Student: The target is bacterial ferrous iron transport protein A: MGDGLRSGDGLRSLAVGERASVIGFKEGTKHYRQKLLAMGLTPGAEITVVRVAPLGDPVEIKVRGFSLSLRKDEADALKIERLAP
The starting nanobody, numbered sequentially along its chain, is: QVQLQESGGGLVQPGGSLRLSCAASGSVSSIDVAGWYRQAPGKQREPVAISRLGEKDSYAEPVKGRFTISRDNAQNKVYLQMNSLKPEDTAVYYCWLLGPGETPVSWGQGTQVTVSS

Predicted starting complex, target first:
């Protein structure tokens, strides 16, 4: 159980291999928005979690055919929606 | 603010090679994230190659093994070596550079690559 009220709505809460869609960016994260958009993390993009390091930083994902490593703050800036298997 | 200038595009036959160059016109002492993007007619701009300081380079699947991103941080230049070109590589190619910090990104005008018989 833990303190996971926030874990279900963030990228770092996904299991390895789980798919999600980017639906936007969290409030207060404007300065990460340009970087994430430029790396292909646009609304509607599908992502797959490849690896989550033991401390949740970095998170490796696959998006648009790329493997990208996201830092904790970058990963936490994304709003995502899980996709069915 | 960093302004970007792409060059090196042109018309080439399938199987050919081109080397794209990207020069920053602003003061950028180093490049944290460097990328090449392309936009084919009627399609959205898509990433092609991304180099992140301290990480291994990433490539889009259609270009993996054929394209190589490289950089010269001392001169604030980034290159894209494109080998074994195919007609589907036809697009306007743009570079994108982000130095340390949160400097706003400005797209350049791009350089046209046309692969045709």
């Amino acid at each position: 159980m833990g303190d996971g009220l926030r874990s279900g709505d963030g990228l770092r809460s996904l299991a390895v291999g789980e798919r999600a869609s980017v639906i936007g960016f969290k409030e207060g994260t404007k300065h990460y928005r340009q970087k994430l958009l430029a790396m292909g993390l646009t609304p509607g993009a599908e992502i797959t979690v490849v690896r989550v390091a033991p401390l949740g930083d970095p998170v490796e994902i696959k998006v648009r055919g790329f493997s990208l490593s996201l830092r904790k703050d970058e990963a936490d800036a994304l709003k995502i929606e899980r996709l069915a298997p | 603010q960093v302004q970007l200038q792409e060059s090196g595009g042109g018309l080439v036959q399938p199987g050919g090679s081109l080397r794209l160059s990207c020069a920053a016109s602003g003061s950028v002492s180093s490049i944290d994230v460097a990328g090449w993007y392309r936009q084919a007619p009627g399609k959205q701009r898509e990433p092609v190659a991304i180099s992140r300081l301290g990480e291994k380079d990433s490539y889009a699947e259609p270009v993996k093994g054929r394209f190589t991103i490289s950089r010269d941080n001392a001169q604030n230049k980034v290159y894209l070596q494109m080998n074994s070109l195919k007609p589907e590589d036809t697009a306007v190619y743009y570079c994108w550079l982000l130095g340390p910090g949160e400097t706003p990104v400005s797209w350049g005008q791009g350089t046209q690559v046309t692969v045709s018989s």

Tutor: All structures and binding outcomes here are computed predictions, untested by experiment.

Student: What do p.Pro100Val and p.Glu102Ser do in the binder's CDR3? Pro100 has no stable contact, while Glu102 rests against target His31.

Tutor: Predicted binding is about the same, so the starting design remains the template, the best so far. Neither new residue holds a contact, suggesting that Glu102's contact with His31 is dispensable.

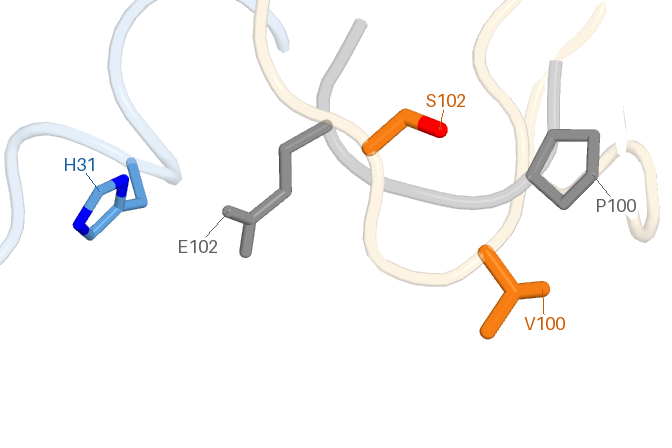
Binder swaps p.Pro100Val and p.Glu102Ser near target His31, with old side chains gray, new ones orange and target residues blue. Here and below, any dashes link polar atoms that lie close in one sampled model; the text follows the consensus of the predictions, so the two can differ.

Student: And p.Arg52Phe in CDR2? Arg52 hydrogen-bonds to the target's Ser69 backbone and forms a salt bridge with its Glu74, but lies near positively charged Lys35 and Arg71.

Tutor: The variant is predicted to bind more weakly and is dropped. It has no reliable placement on the target, perhaps because phenylalanine can make neither polar bond.

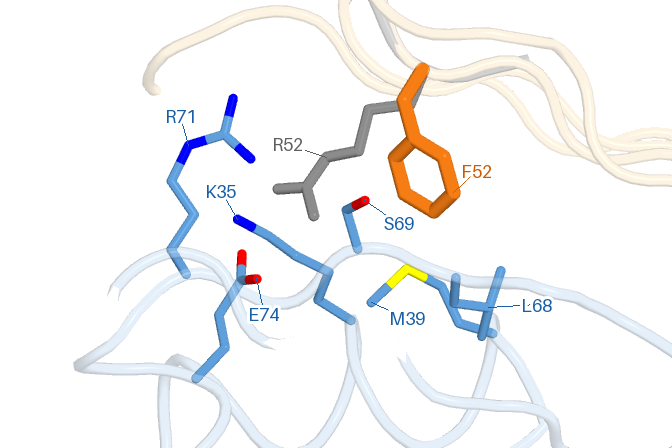
p.Arg52Phe overlaid on the template's pose, with target Lys35, Ser69, Arg71 and Glu74.

Student: What about p.Tyr59Phe with p.Thr103Gly? Tyr59 in CDR2 grazes target Gly65 and Phe66, and Thr103 in CDR3 grazes Gln34.

Tutor: The prediction hardly moves, and the template stays. Both positions remain peripheral, although binder Val105 now meets target Gln34 and Ala38.

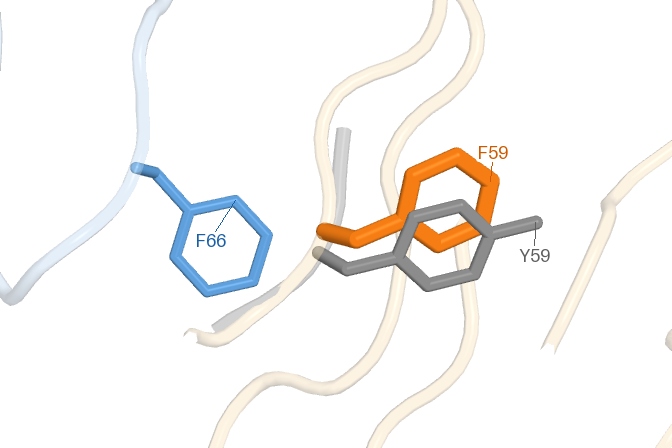
p.Tyr59Phe beside target Phe66.

Student: Binder Ser58, in CDR2, lies against target Phe66 and hydrogen-bonds to the Ser67 backbone. How does p.Ser58Tyr fare?

Tutor: It is predicted to bind more weakly, so serine stays. The complex becomes uncertain; a large ring probably cannot fit where serine reaches the target's strand.

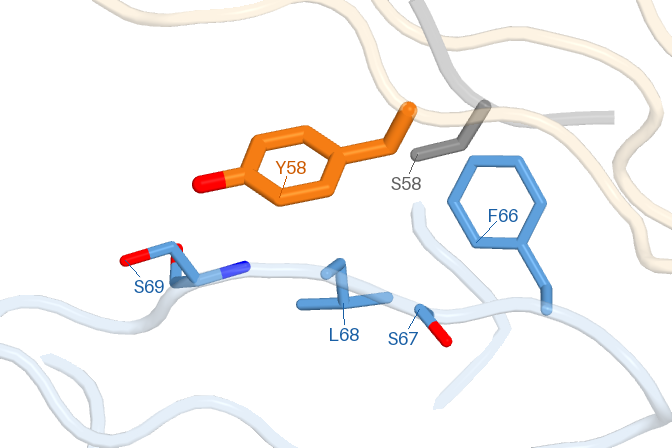
p.Ser58Tyr beside target Phe66, Ser67, Leu68 and Ser69.

Student: And p.Tyr59Val with p.Thr103Gln, replacing the residues that brush target Gly65, Phe66 and Gln34?

Tutor: Predicted binding is similar, leaving the template as it is. Val59 skims Phe66, Gln103 skims Gln34, and binder Glu55 gains a salt bridge to target Arg71. Both swapped positions seem tolerant, probably because they touch so little.

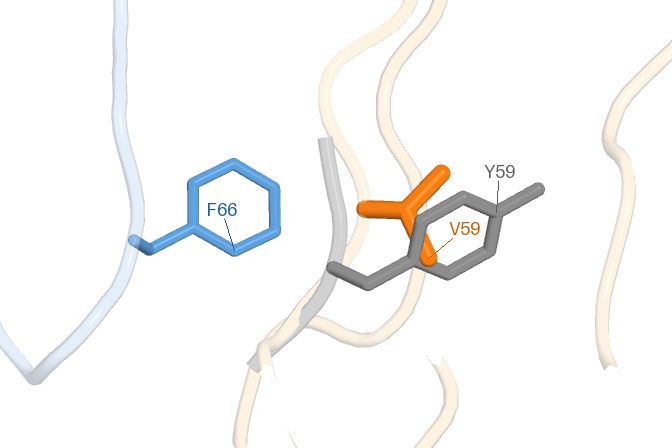
p.Tyr59Val beside target Phe66.

Student: What happens with p.Glu102Tyr and p.Pro104Phe in CDR3? Glu102 leans on target His31, and Pro104 only just reaches Gln34.

Tutor: This pair is predicted to bind more weakly and is set aside. No dependable arrangement emerges. The rings may crowd the target's helix or reshape the loop, but either swap could be responsible.

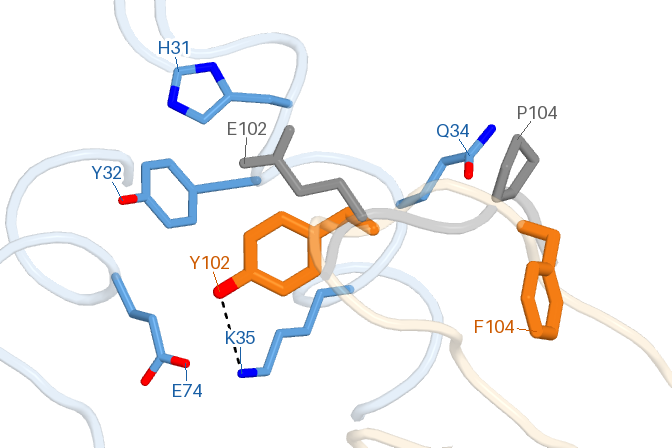
p.Glu102Tyr and p.Pro104Phe near target His31, Tyr32, Gln34 and Lys35.

Student: Take p.Arg52Gly with p.Trp96Pro. Arg52 bonds to target Ser69 and Glu74, while Trp96 in CDR3 covers Ala38.

Tutor: The design is predicted to bind more weakly, so neither is kept. Its position is unresolved. Glycine loses arginine's bonds, and proline could distort the start of CDR3.

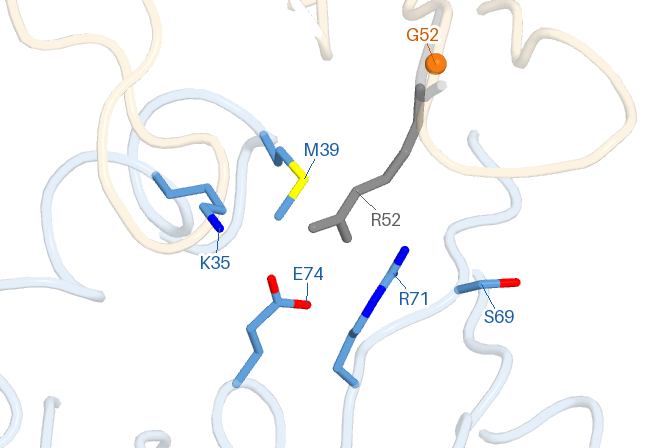
p.Arg52Gly overlaid on the template's pose, with target Lys35, Ser69, Arg71 and Glu74.

Student: What of p.Ser58Phe, replacing the serine that contacts target Phe66 and the Ser67 backbone?

Tutor: Like the tyrosine variant, it is predicted to bind more weakly, has no trustworthy placement and is dropped. Both rings remove serine's small hydroxyl-bearing side chain from what looks like a tight spot.

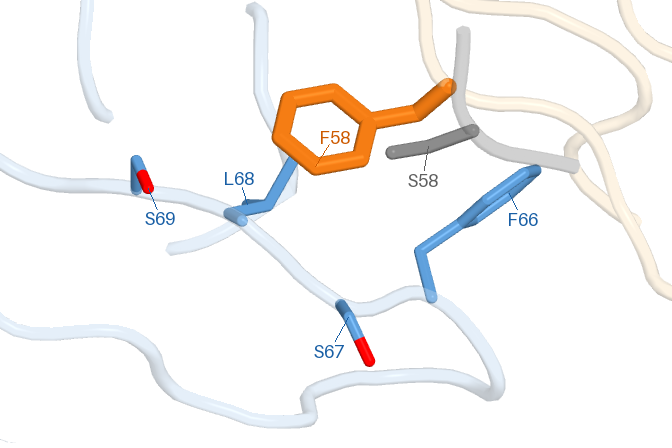
p.Ser58Phe beside target Phe66, Ser67, Leu68 and Ser69.

Student: And p.Arg52Tyr with p.Ser58Ile? The old residues hydrogen-bond to the target backbone at Ser69 and Ser67, respectively.

Tutor: Together they are predicted to bind more weakly, and the template stands. The docking is unclear, plausibly because both links to the strand are disturbed.

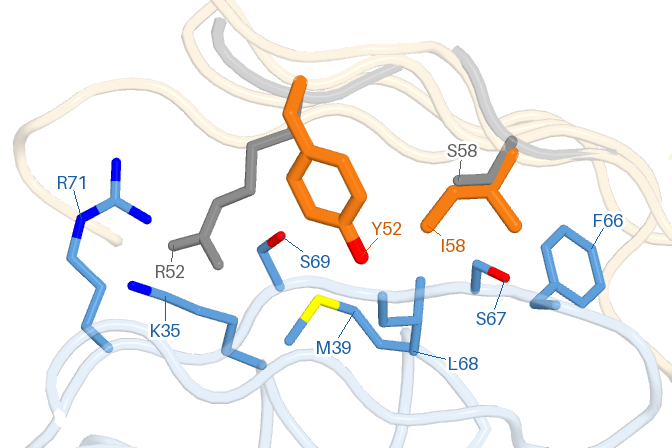
p.Arg52Tyr and p.Ser58Ile overlaid on the template's pose, with target Met39, Phe66, Ser67 and Ser69.

Student: What about p.Glu55Phe with p.Trp96Phe? Glu55 in CDR2 touches target Ser69, and Trp96 sits on Ala38.

Tutor: This design is predicted to bind more tightly and becomes the template. Phe55 spreads across target Pro58, Ser69 and Arg71, Phe96 still covers Ala38, and binder Arg52 now touches Met39. Broader packing at 55 or a better fit at 96 could explain it; this round cannot separate them.

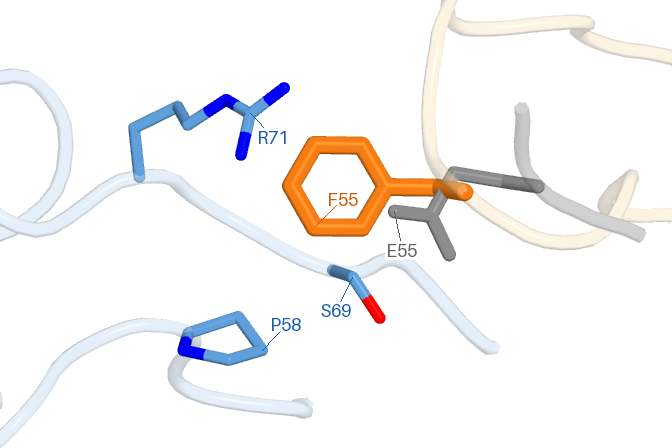
p.Glu55Phe with target Pro58, Ser69 and Arg71.

Student: On that template, what do p.Arg52Phe and p.Phe55Tyr do? Arg52 contacts target Met39, Ser69 and Glu74, and Phe55 lies across Pro58, Ser69 and Arg71.

Tutor: The variant is predicted to bind much more weakly and is discarded. It cannot be placed reliably. Phe52 already lowered predicted binding alone, so Tyr55 need not be at fault.

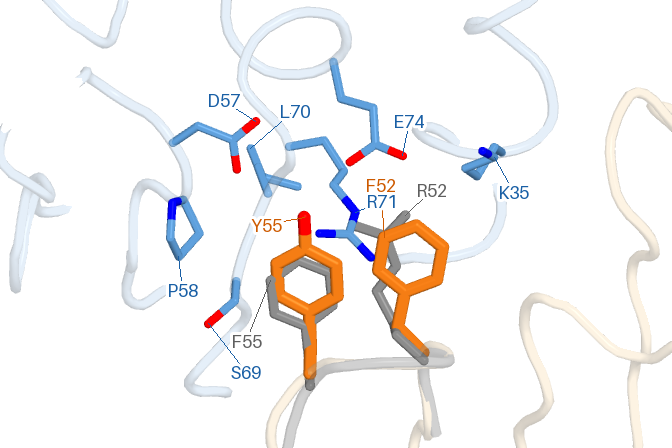
p.Arg52Phe and p.Phe55Tyr overlaid on the template's pose, with target Pro58, Ser69, Arg71 and Glu74.

Student: And p.Ile50Met with p.Arg52Leu? Ile50 in CDR2 nestles against target Met39 and Phe66, beside Arg52 with its bonds to Ser69 and Glu74.

Tutor: These are predicted to bind far more weakly, so the template holds. No clear complex forms. Leucine cannot hydrogen-bond through its side chain, though methionine might also upset the hydrophobic fit.

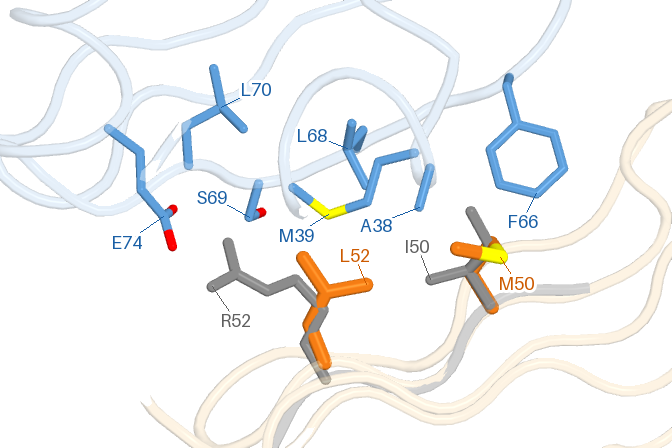
p.Ile50Met and p.Arg52Leu overlaid on the template's pose, with target Met39, Phe66, Leu68 and Ser69.

Student: How about p.Arg52Gln? Arginine has those Met39, Ser69 and Glu74 contacts, with target Lys35 and Arg71 close by.

Tutor: With glutamine, the binder is predicted to bind more tightly, making this the template. Gln52 keeps the Met39 contact and the Ser69 backbone bond, and hydrogen-bonds to Lys35. Shedding the repulsion from Lys35 and Arg71 apparently outweighs losing the salt bridge. Phenylalanine, glycine, tyrosine and leucine also removed the charge, but presumably could not preserve the backbone bond.

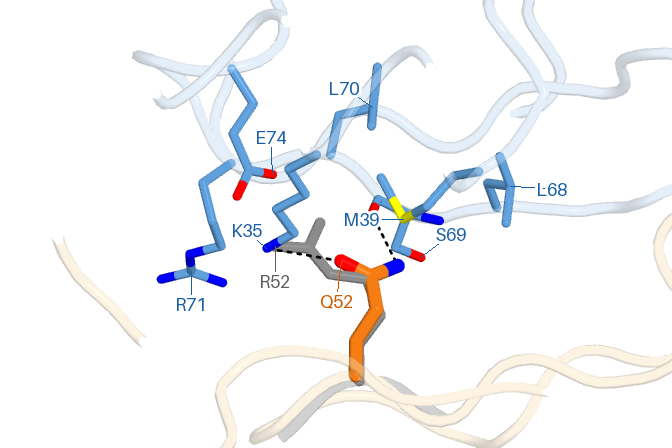
p.Arg52Gln with target Lys35, Met39, Ser69, Arg71 and Glu74.

Student: What do p.Pro100Val and p.Pro104Thr do? Neither CDR3 proline has a lasting target contact in this template.

Tutor: The pair is predicted to bind more tightly and is carried forward. Val100 still holds no contact, and Thr104 just brushes target Gln34. However, binder Thr103 now meets His31, Val105's backbone hydrogen-bonds to Gln34, and framework Trp107 reaches Ala38. Glu102 leaves His31, and Gln52 loses its Lys35 bond. Removing the prolines may let the loop settle along the target's helix, though neither swap is tested alone.

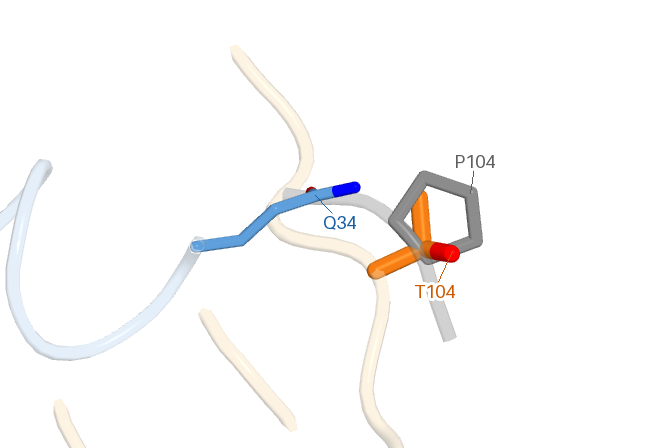
p.Pro104Thr beside target Gln34.

Student: Binder Thr103 now rests on target His31. What does p.Thr103Ser change?

Tutor: Predicted binding is essentially level, so threonine stays. Serine keeps the contact, suggesting that the methyl group adds little.

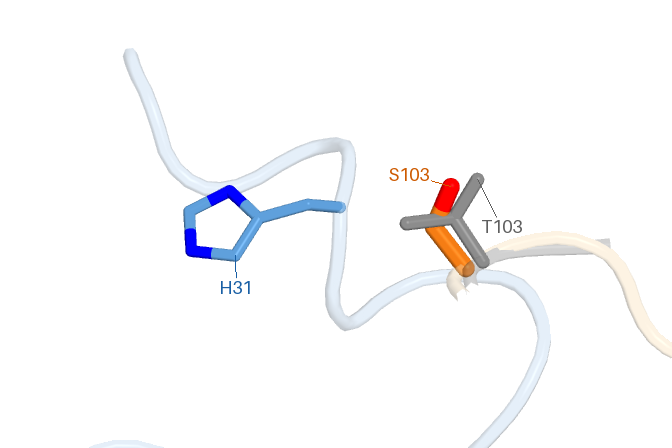
p.Thr103Ser beside target His31.

Student: And p.Phe55Gly, removing the ring that covers target Pro58, Ser69 and Arg71?

Tutor: The prediction is about the same, and the template keeps Phe55. Glycine makes no stable contact, so the contacts don't explain this result. The ring seems optional; the earlier gain may have come from removing glutamate or from Phe96.

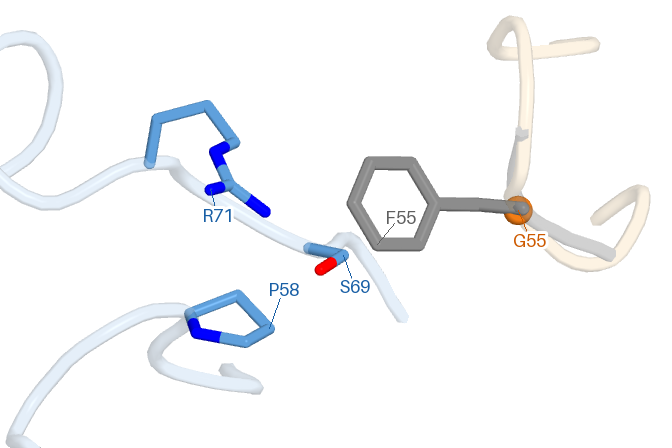
p.Phe55Gly with target Pro58, Ser69 and Arg71.

Student: What about restoring two starting residues with p.Phe96Trp and p.Thr104Pro? Phe96 covers target Ala38, and Thr104 grazes Gln34.

Tutor: That design is predicted to bind more weakly and is not kept. Trp96 touches Ala38 and Met39, and Pro104 still grazes Gln34, but the binder's framework Tyr37 no longer packs against Ala38. The larger ring may displace it, or proline may constrain the loop.

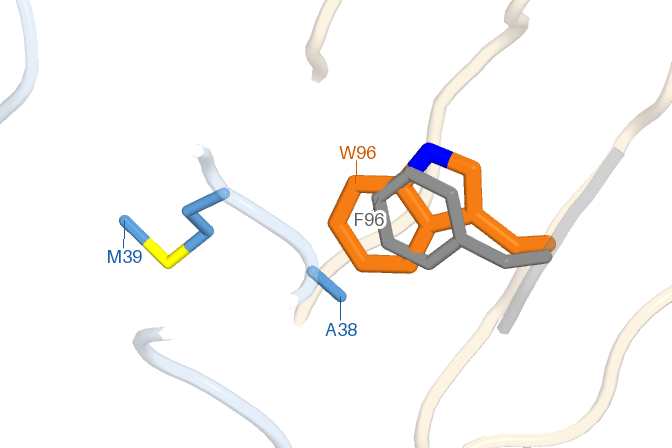
p.Phe96Trp with target Ala38 and Met39.

Student: Which design is best overall?

Tutor: The template carrying p.Arg52Gln, p.Glu55Phe, p.Trp96Phe, p.Pro100Val and p.Pro104Thr has a confidently modelled interface and is predicted to bind much more tightly than the start: QVQLQESGGGLVQPGGSLRLSCAASGSVSSIDVAGWYRQAPGKQREPVAISQLGFKDSYAEPVKGRFTISRDNAQNKVYLQMNSLKPEDTAVYYCFLLGVGETTVSWGQGTQVTVSS

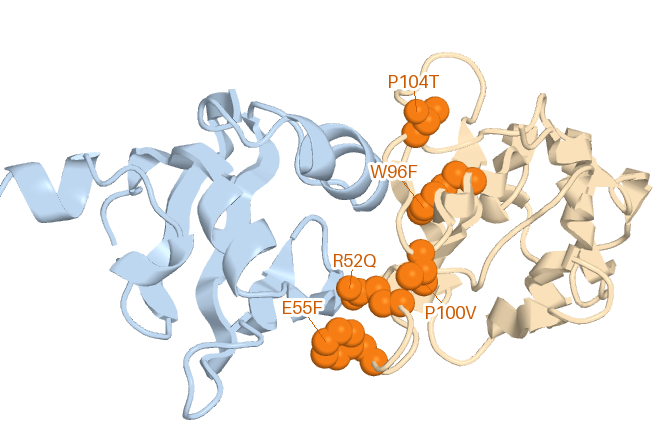
The final complex, with the target pale blue, the binder pale orange and side chains that differ from the start as orange spheres.

Student: So what does this target want from a binder?

Tutor: The predictions favor hydrophobic cover for its helix and neighboring strand. Binder Tyr37, Phe96, Val105 and Trp107 surround target Ala38, while Val33, Pro47, Ile50 and Ala60 between them cover Met39, Phe66 and Leu68. Binder Asp32 pairs with target Lys35, and Leu98 rests against it. Most of these positions were never varied, so their importance is inferred from contacts.

Along the strand, the predictions favor neutral hydrogen-bonding side chains: glutamine at binder position 52 for the Ser69 backbone, and small serine at 58 for the Ser67 backbone. In CDR3 they favor phenylalanine at 96 with prolines 100 and 104 replaced, though these effects are not isolated. Positions 55, 59 and 103 appear tolerant. The predictions argue against positive charge or a nonpolar residue at 52, bulk at 58, and paired aromatic rings at 102 and 104.